The target is a plasmid stabilization protein, and the binder is a nanobody (VHH). The site combines a strand at the target's N terminus with the helices that follow it.

Target sequence: MKIRYSKTALKFLNKLDKKSVSRIVSGIEGLTQKPPVGDIKVMQGLQDGTMRLRVGGWRVIYRYTEENKLEVLLVLEIGNRGDIYK

Starting nanobody: QVQLVESGGGMVQPGGSLRLSCAASGFTFSDYWMSWVRRAPGKGPEWVSVILWSDQSMSYADSVEGRFTISRDNAKNTLYLQMNSLKPEDTALYYCARNKGYRLRSELDYWGQGTQVTVSS

In silico complex, binder last:
Amino acid sequence: MKIRYSKTALKFLNKLDKKSVSRIVSGIEGLTQKPPVGDIKVMQGLQDGTMRLRVGGWRVIYRYTEENKLEVLLVLEIGNRGDIYK
Amino acid sequence: QVQLVESGGGMVQPGGSLRLSCAASGFTFSDYWMSWVRRAPGKGPEWVSVILWSDQSMSYADSVEGRFTISRDNAKNTLYLQMNSLKPEDTALYYCARNKGYRLRSELDYWGQGTQVTVSS
């Protein structure tokens, strides 16, 4: 399964050190396994299958989609949990 | 010495396909994100796509999403761009570029010579 990152998600990764980026990317790659691996929750109030993965102090907003009959994991946003709970 | 050599450009009709290759040497290829950038006649550089450390993680400019596919073979130190449903607007010199460390788009530190893609009826 291929993983497509939004510009917003990549912009967030650009702020982090290499170890943090590697850890987040590795956690996201776990979502392509069957069954998906990670600390996963369905996002409340959304009807489009948007989900959340936790990786340490970060969270990843994502959903699965189909492009040209192939499954694709869309990474919509990556954020810091601390910034969200201020 | 870092070296990036693009190939696979040419002339095609609208709707056609091309596959670009970029042979990388002089660095540990798998340690770097890699990008394709294009420069159309009379225009500045336009970022096309980036691939992370593995062949699994990538991003595309809106103008090429669904038509272009970036890939890499870390065993062969090679970056690829499969271009389908080509349009006249895709006419450009296409460059392979190395992302500085893990950085997206902001700093591409080494570039190839480019390979010309021409799409015309």

All structures and effects on binding here are computed rather than measured, so they may be mistaken. Residues are numbered sequentially along each chain, without an antibody numbering scheme.

In the starting model, the nanobody's CDR2 loop pairs backbone to backbone with target I3 and Y5, while CDR3 lies against the helical region. Each candidate is compared with the parent sequence, meaning the best design so far, and all edits are in the nanobody.

What does R105F/E107D do in CDR3? R105 only grazes target K7, and E107 has no lasting contact. This candidate is predicted to bind better and becomes the parent sequence. Neither new residue touches the target steadily, so contacts do not explain the gain. Removing a positive charge near K7 may help, but neither edit is tested alone.

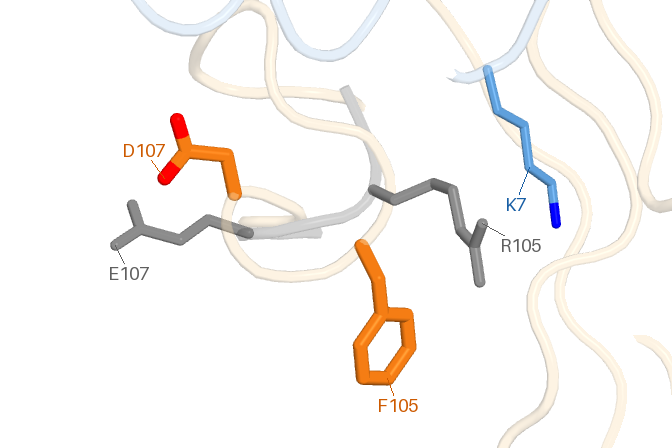
R105F/E107D near target K7, with old side chains in gray, new ones in orange and target residues in blue. Only one of the repeated predictions is pictured each time, with dashes for its possible hydrogen bonds; the text goes by what most predictions agree on, which may be fewer bonds.

How does Q56I fare in CDR2? The glutamine pairs with the backbone of target I3, rests against that residue, and hydrogen-bonds to target T32 and the M1 backbone. The edit is expected to enhance affinity and is carried forward. Isoleucine gives up the M1 and T32 bonds but keeps both I3 contacts and leans on target E29, which gains a hydrogen bond from binder S57. A compact nonpolar side chain may seat the loop better between strand and helix.

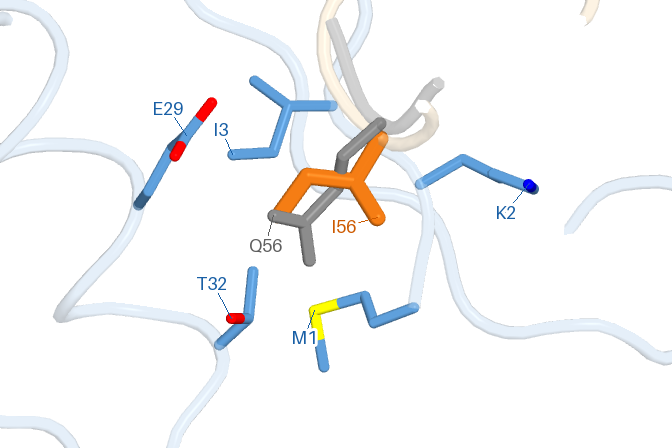
Q56I with target M1, K2, I3, E29 and T32.

What happens when two leucines take on charges in L52E/L104K? L52 in CDR2 sits against target Y5 and V25, and L104 in CDR3 against target L10. The pair is predicted to weaken binding greatly, so the parent sequence stays. No reliable binding arrangement emerges. Burying charges against nonpolar surfaces is probably costly, though either edit could be responsible.

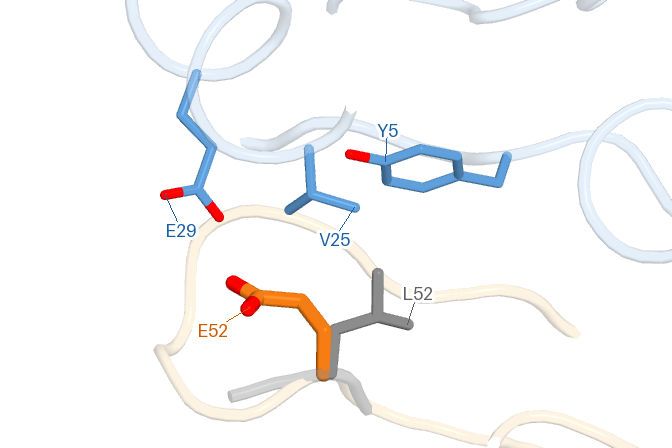
L52E laid onto the parent's pose, beside target Y5, V25 and E29.

What comes of exchanging aromatic rings with W53F? This CDR2 tryptophan spans V21, S22 and V25 on a target helix. The candidate underperforms by a wide margin in silico and is dropped. Phenylalanine merely brushes S22, although binder W33 picks up a contact with target L13. The smaller ring seems unable to cover the helix face as tryptophan does.

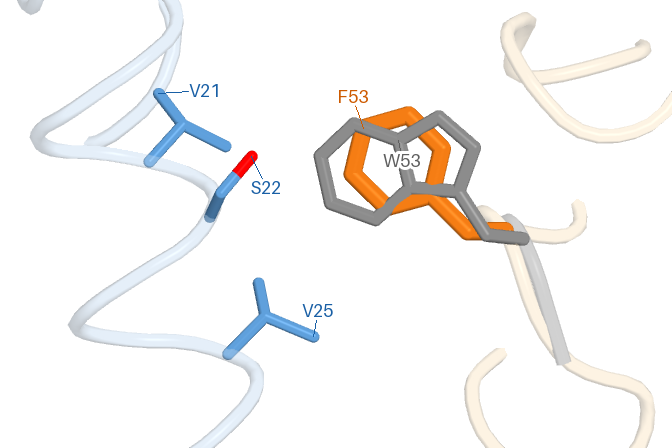
W53F with target V21, S22 and V25.

How does the interface respond to L52T/L104G? In the parent sequence, L52 touches target Y5 and V25, and L104 touches target L10. Binding is predicted to be much worse, and both leucines stay. The nanobody cannot be placed with confidence. Neither replacement is charged, which suggests that nonpolar bulk matters at one or both positions.

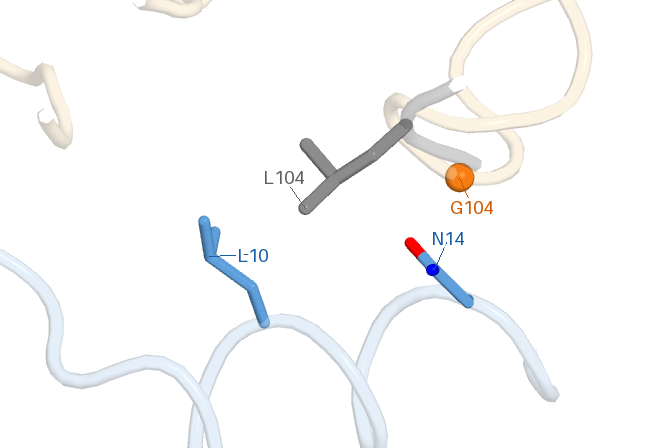
L104G with target L10 and N14.

What is the effect of R103S in CDR3? The arginine lies against target N14 and hydrogen-bonds to its backbone. Predicted binding is essentially unchanged, and the edit is not adopted. Serine also touches N14 and hydrogen-bonds to it, so arginine's length and charge appear dispensable here.

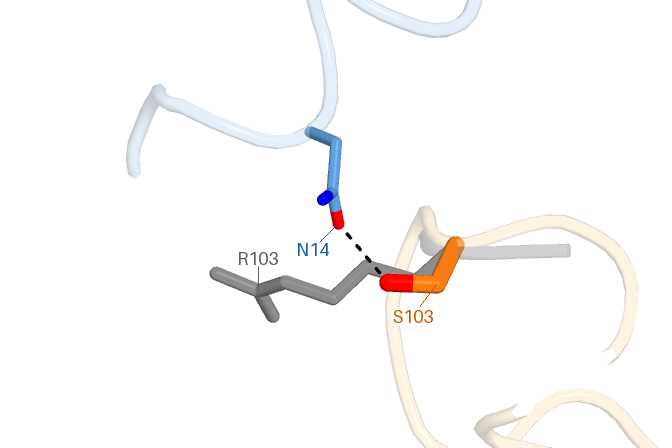
R103S beside target N14.

What about the broader CDR3 change Y102R/R103S/S106T/L108F? Y102 rests on target K18 and V21, R103 engages target N14, and S106 and L108 make no persistent contact. The combination outperforms in silico and becomes the parent sequence. R102 keeps both contacts despite bringing a positive charge near K18, and S103 bonds to N14 through its own backbone. T106 and F108 still have no steady partner on the target. The contacts offer no clear reason for the gain, and no single edit can take the credit.

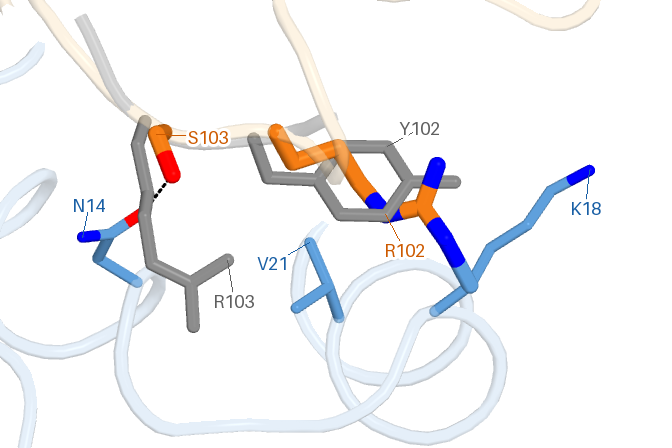
Y102R and R103S with target N14, K18 and V21.

Where does W53Y/M58E lead? W53 covers target V21, S22 and V25, while M58, also in CDR2, lies along target K2 and pairs with the backbone of I3 and Y5. These edits are expected to reduce affinity sharply and are set aside. Tyrosine reaches only V21, and glutamate keeps the backbone pairing but loses the K2 contact. Reduced packing is a plausible cause at either position, echoing W53F.

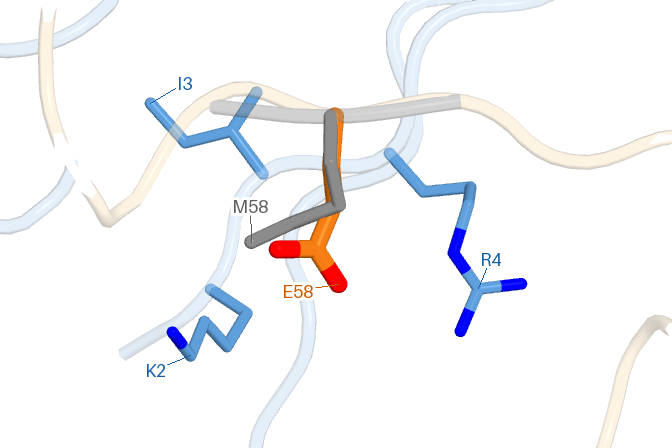
M58E with target K2, I3 and R4.

What follows from L52Q/I56L/S59D/R102I? L52 contacts target Y5 and V25, and I56 contacts target I3 and E29. S59 in CDR2 touches Y5 and bonds to its backbone, while R102 meets target K18 and V21. This candidate is predicted to bind far worse, leaving the parent sequence in place. The model finds no dependable pose. A new polar group and a new charge around Y5 may disturb the interface, but the four effects cannot be separated.

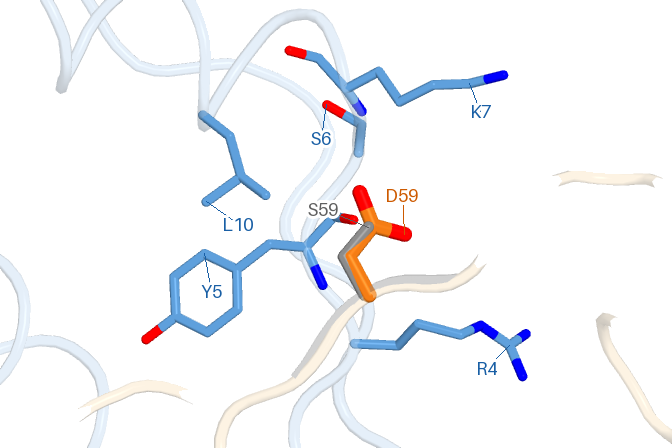
S59D laid onto the parent's pose, with target R4, Y5, S6, K7 and L10.

How does D31P play out in CDR1? The aspartate makes only glancing contact with target K18. The edit is predicted to weaken binding substantially and is not kept. Proline has no stable target contact, and the salt bridge between binder D62 and target K7 disappears. So small a local contact hardly explains the result, although proline might reshape the loop, and the lost negative charge may have suited this lysine-rich surface.

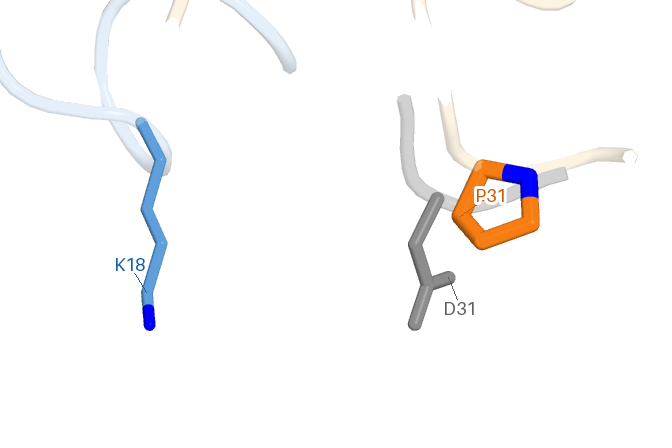
D31P near target K18.

What does V50M/L52H/S54T/F105Y bring? In CDR2, V50 skims target L10, L52 meets target Y5 and V25, and S54 hydrogen-bonds to target E29. F105 in CDR3 now rests on target K7 and K11. The candidate underperforms heavily in silico and is discarded. Its placement is too uncertain to read new contacts. Losing L52 is one suspect, though the extra bulk at the other positions could also interfere.

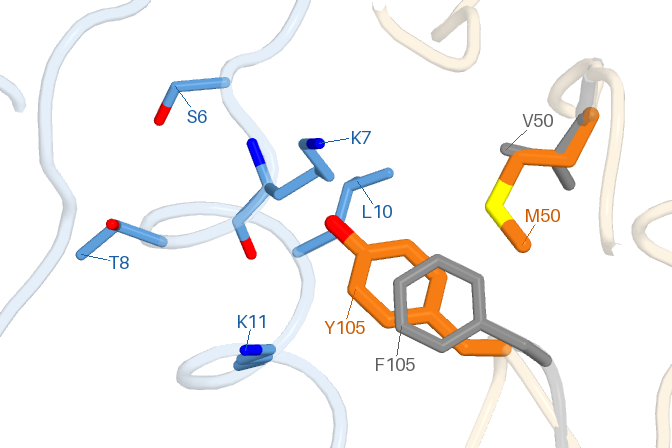
F105Y and V50M laid onto the parent's pose, with target S6, K7, T8, L10 and K11.

What if I56Q restores the starting residue? I56 pairs with the backbone of target I3 and presses against I3 and E29. The reversal is expected to reduce affinity, so isoleucine stays. Glutamine recovers its bonds to target M1 and T32, but it no longer touches E29, and the bond from binder S57 to E29 is lost. This mirrors Q56I and suggests that the arrangement around E29 is worth more than glutamine's hydrogen bonds.

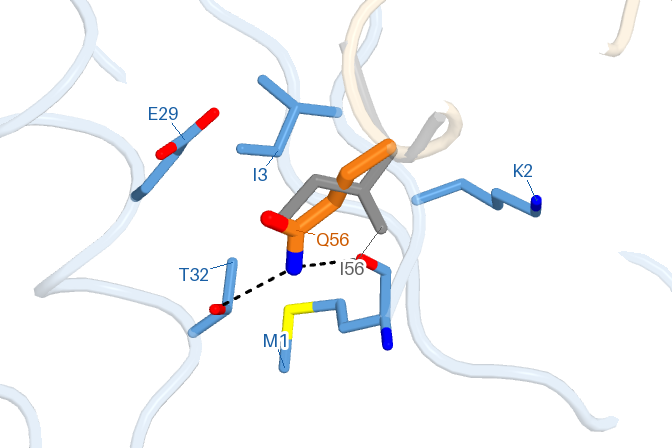
I56Q with target M1, K2, I3, E29 and T32.

And how does I56W compare? It replaces the same isoleucine, lodged against target I3 and E29. Much weaker binding is predicted, and the parent sequence is retained. Tryptophan keeps the backbone pairing, touches target K2, I3 and E29, and hydrogen-bonds to E29. However, binder S57 loses its bonds to target Y5 and E29, and binder D62 loses its salt bridge to target K7. The large ring apparently makes its contacts at the expense of others.

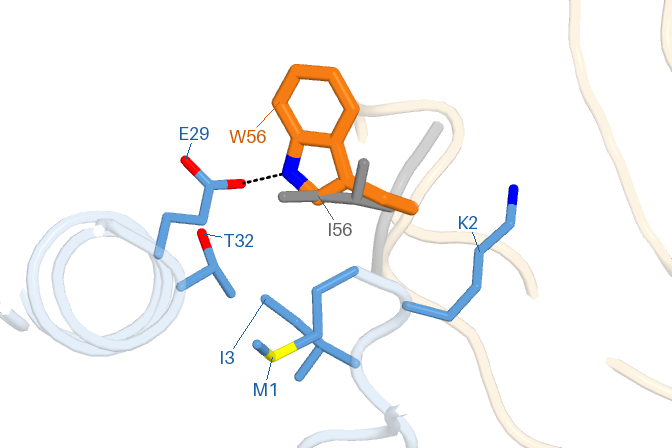
I56W with target M1, K2, I3, E29 and T32.

What does L52F do by itself? The leucine nestles against target Y5 and V25. This candidate is predicted to bind worse and is not carried forward. Phenylalanine keeps those contacts and extends to target L10 and L13, while binder W33 loses touch with L10. The ring may crowd a space that leucine and W33 already fill well.

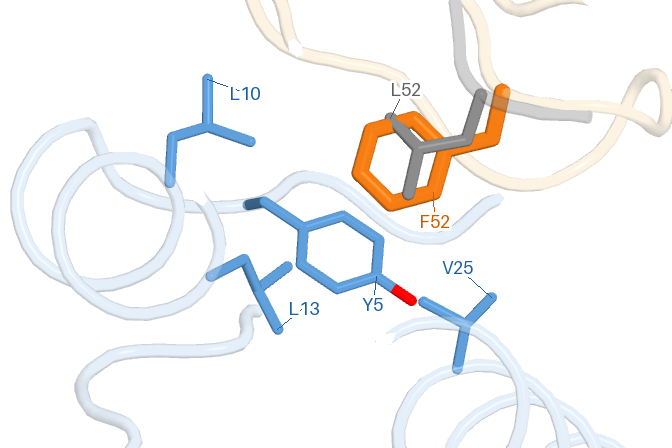
L52F with target Y5, L10, L13 and V25.

How does S57L affect the complex? This CDR2 serine lies against target Y5 and hydrogen-bonds to both Y5 and E29. The edit is expected to reduce affinity greatly, so serine remains. No convincing docked arrangement is found. Leucine's side chain cannot form hydrogen bonds and is probably too large for this spot.

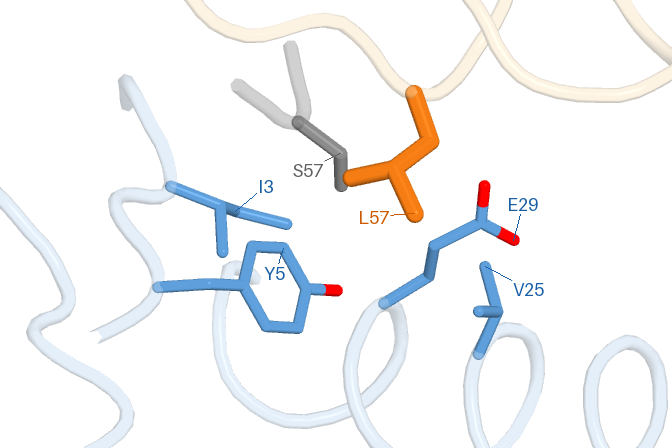
S57L with target I3, Y5, V25 and E29.

What results from replacing two other CDR2 serines with S54K/S59I? S54 bonds to target E29, while S59 touches target Y5 and bonds to its backbone. The pair is predicted to weaken binding severely and is rejected. The model yields no trustworthy pose. Although lysine could in principle pair with E29, small hydroxyl side chains seem to fit better at one or both positions.

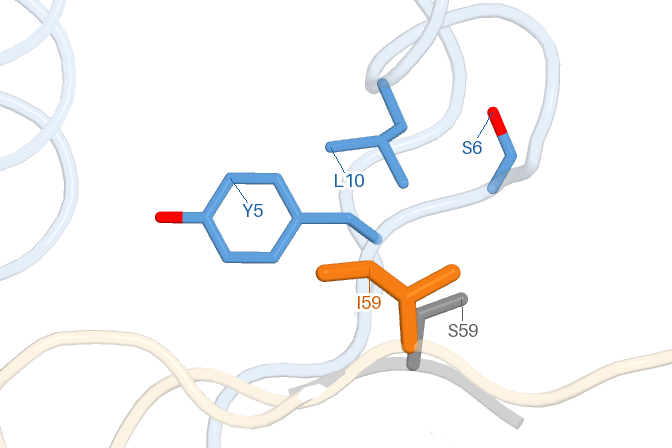
S59I with target Y5, S6 and L10.

The best design overall carries Q56I/Y102R/R103S/R105F/S106T/E107D/L108F. It is predicted to bind far better than the starting nanobody, and its interface is modelled with confidence.

Final nanobody: QVQLVESGGGMVQPGGSLRLSCAASGFTFSDYWMSWVRRAPGKGPEWVSVILWSDISMSYADSVEGRFTISRDNAKNTLYLQMNSLKPEDTALYYCARNKGRSLFTDFDYWGQGTQVTVSS

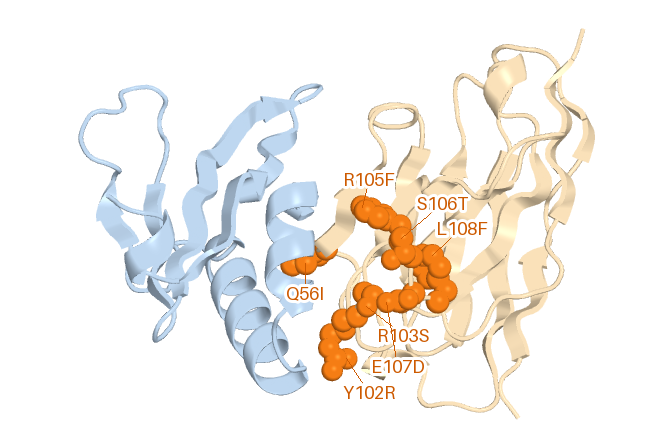
The whole final complex, with the target in pale blue, the binder in pale orange and the side chains that differ from the start as orange spheres.

Against this target, the predictions favor a binder whose CDR2 pairs with the exposed strand, using the backbone at positions 56 and 58 to meet target I3 and Y5. Single edits give the clearest side-chain preferences: leucine at 52 against target Y5 and V25, the broad tryptophan ring at 53 across the helix, compact nonpolar isoleucine at 56, and serine at 57 bonding to target Y5 and E29. Serines at 54 and 59, methionine at 58 and leucine at 104 also look worth keeping, though that evidence comes from combined edits.

Around this core, binder W33 covers target L10, L13 and V21, and the acidic framework residues D62 and E65 form salt bridges with target K7 and R4, respectively. CDR3 allows more variety, with tyrosine or arginine at 102 and arginine or serine at 103, and its F105 ends up against target K7 and K11. The predictions disfavor smaller rings at 53, extra bulk at 52, 56 or 57, proline at 31, and every tested combination that puts a polar residue at 52. They favor a close fit that preserves neighboring interactions over a larger side chain that simply touches more of the target.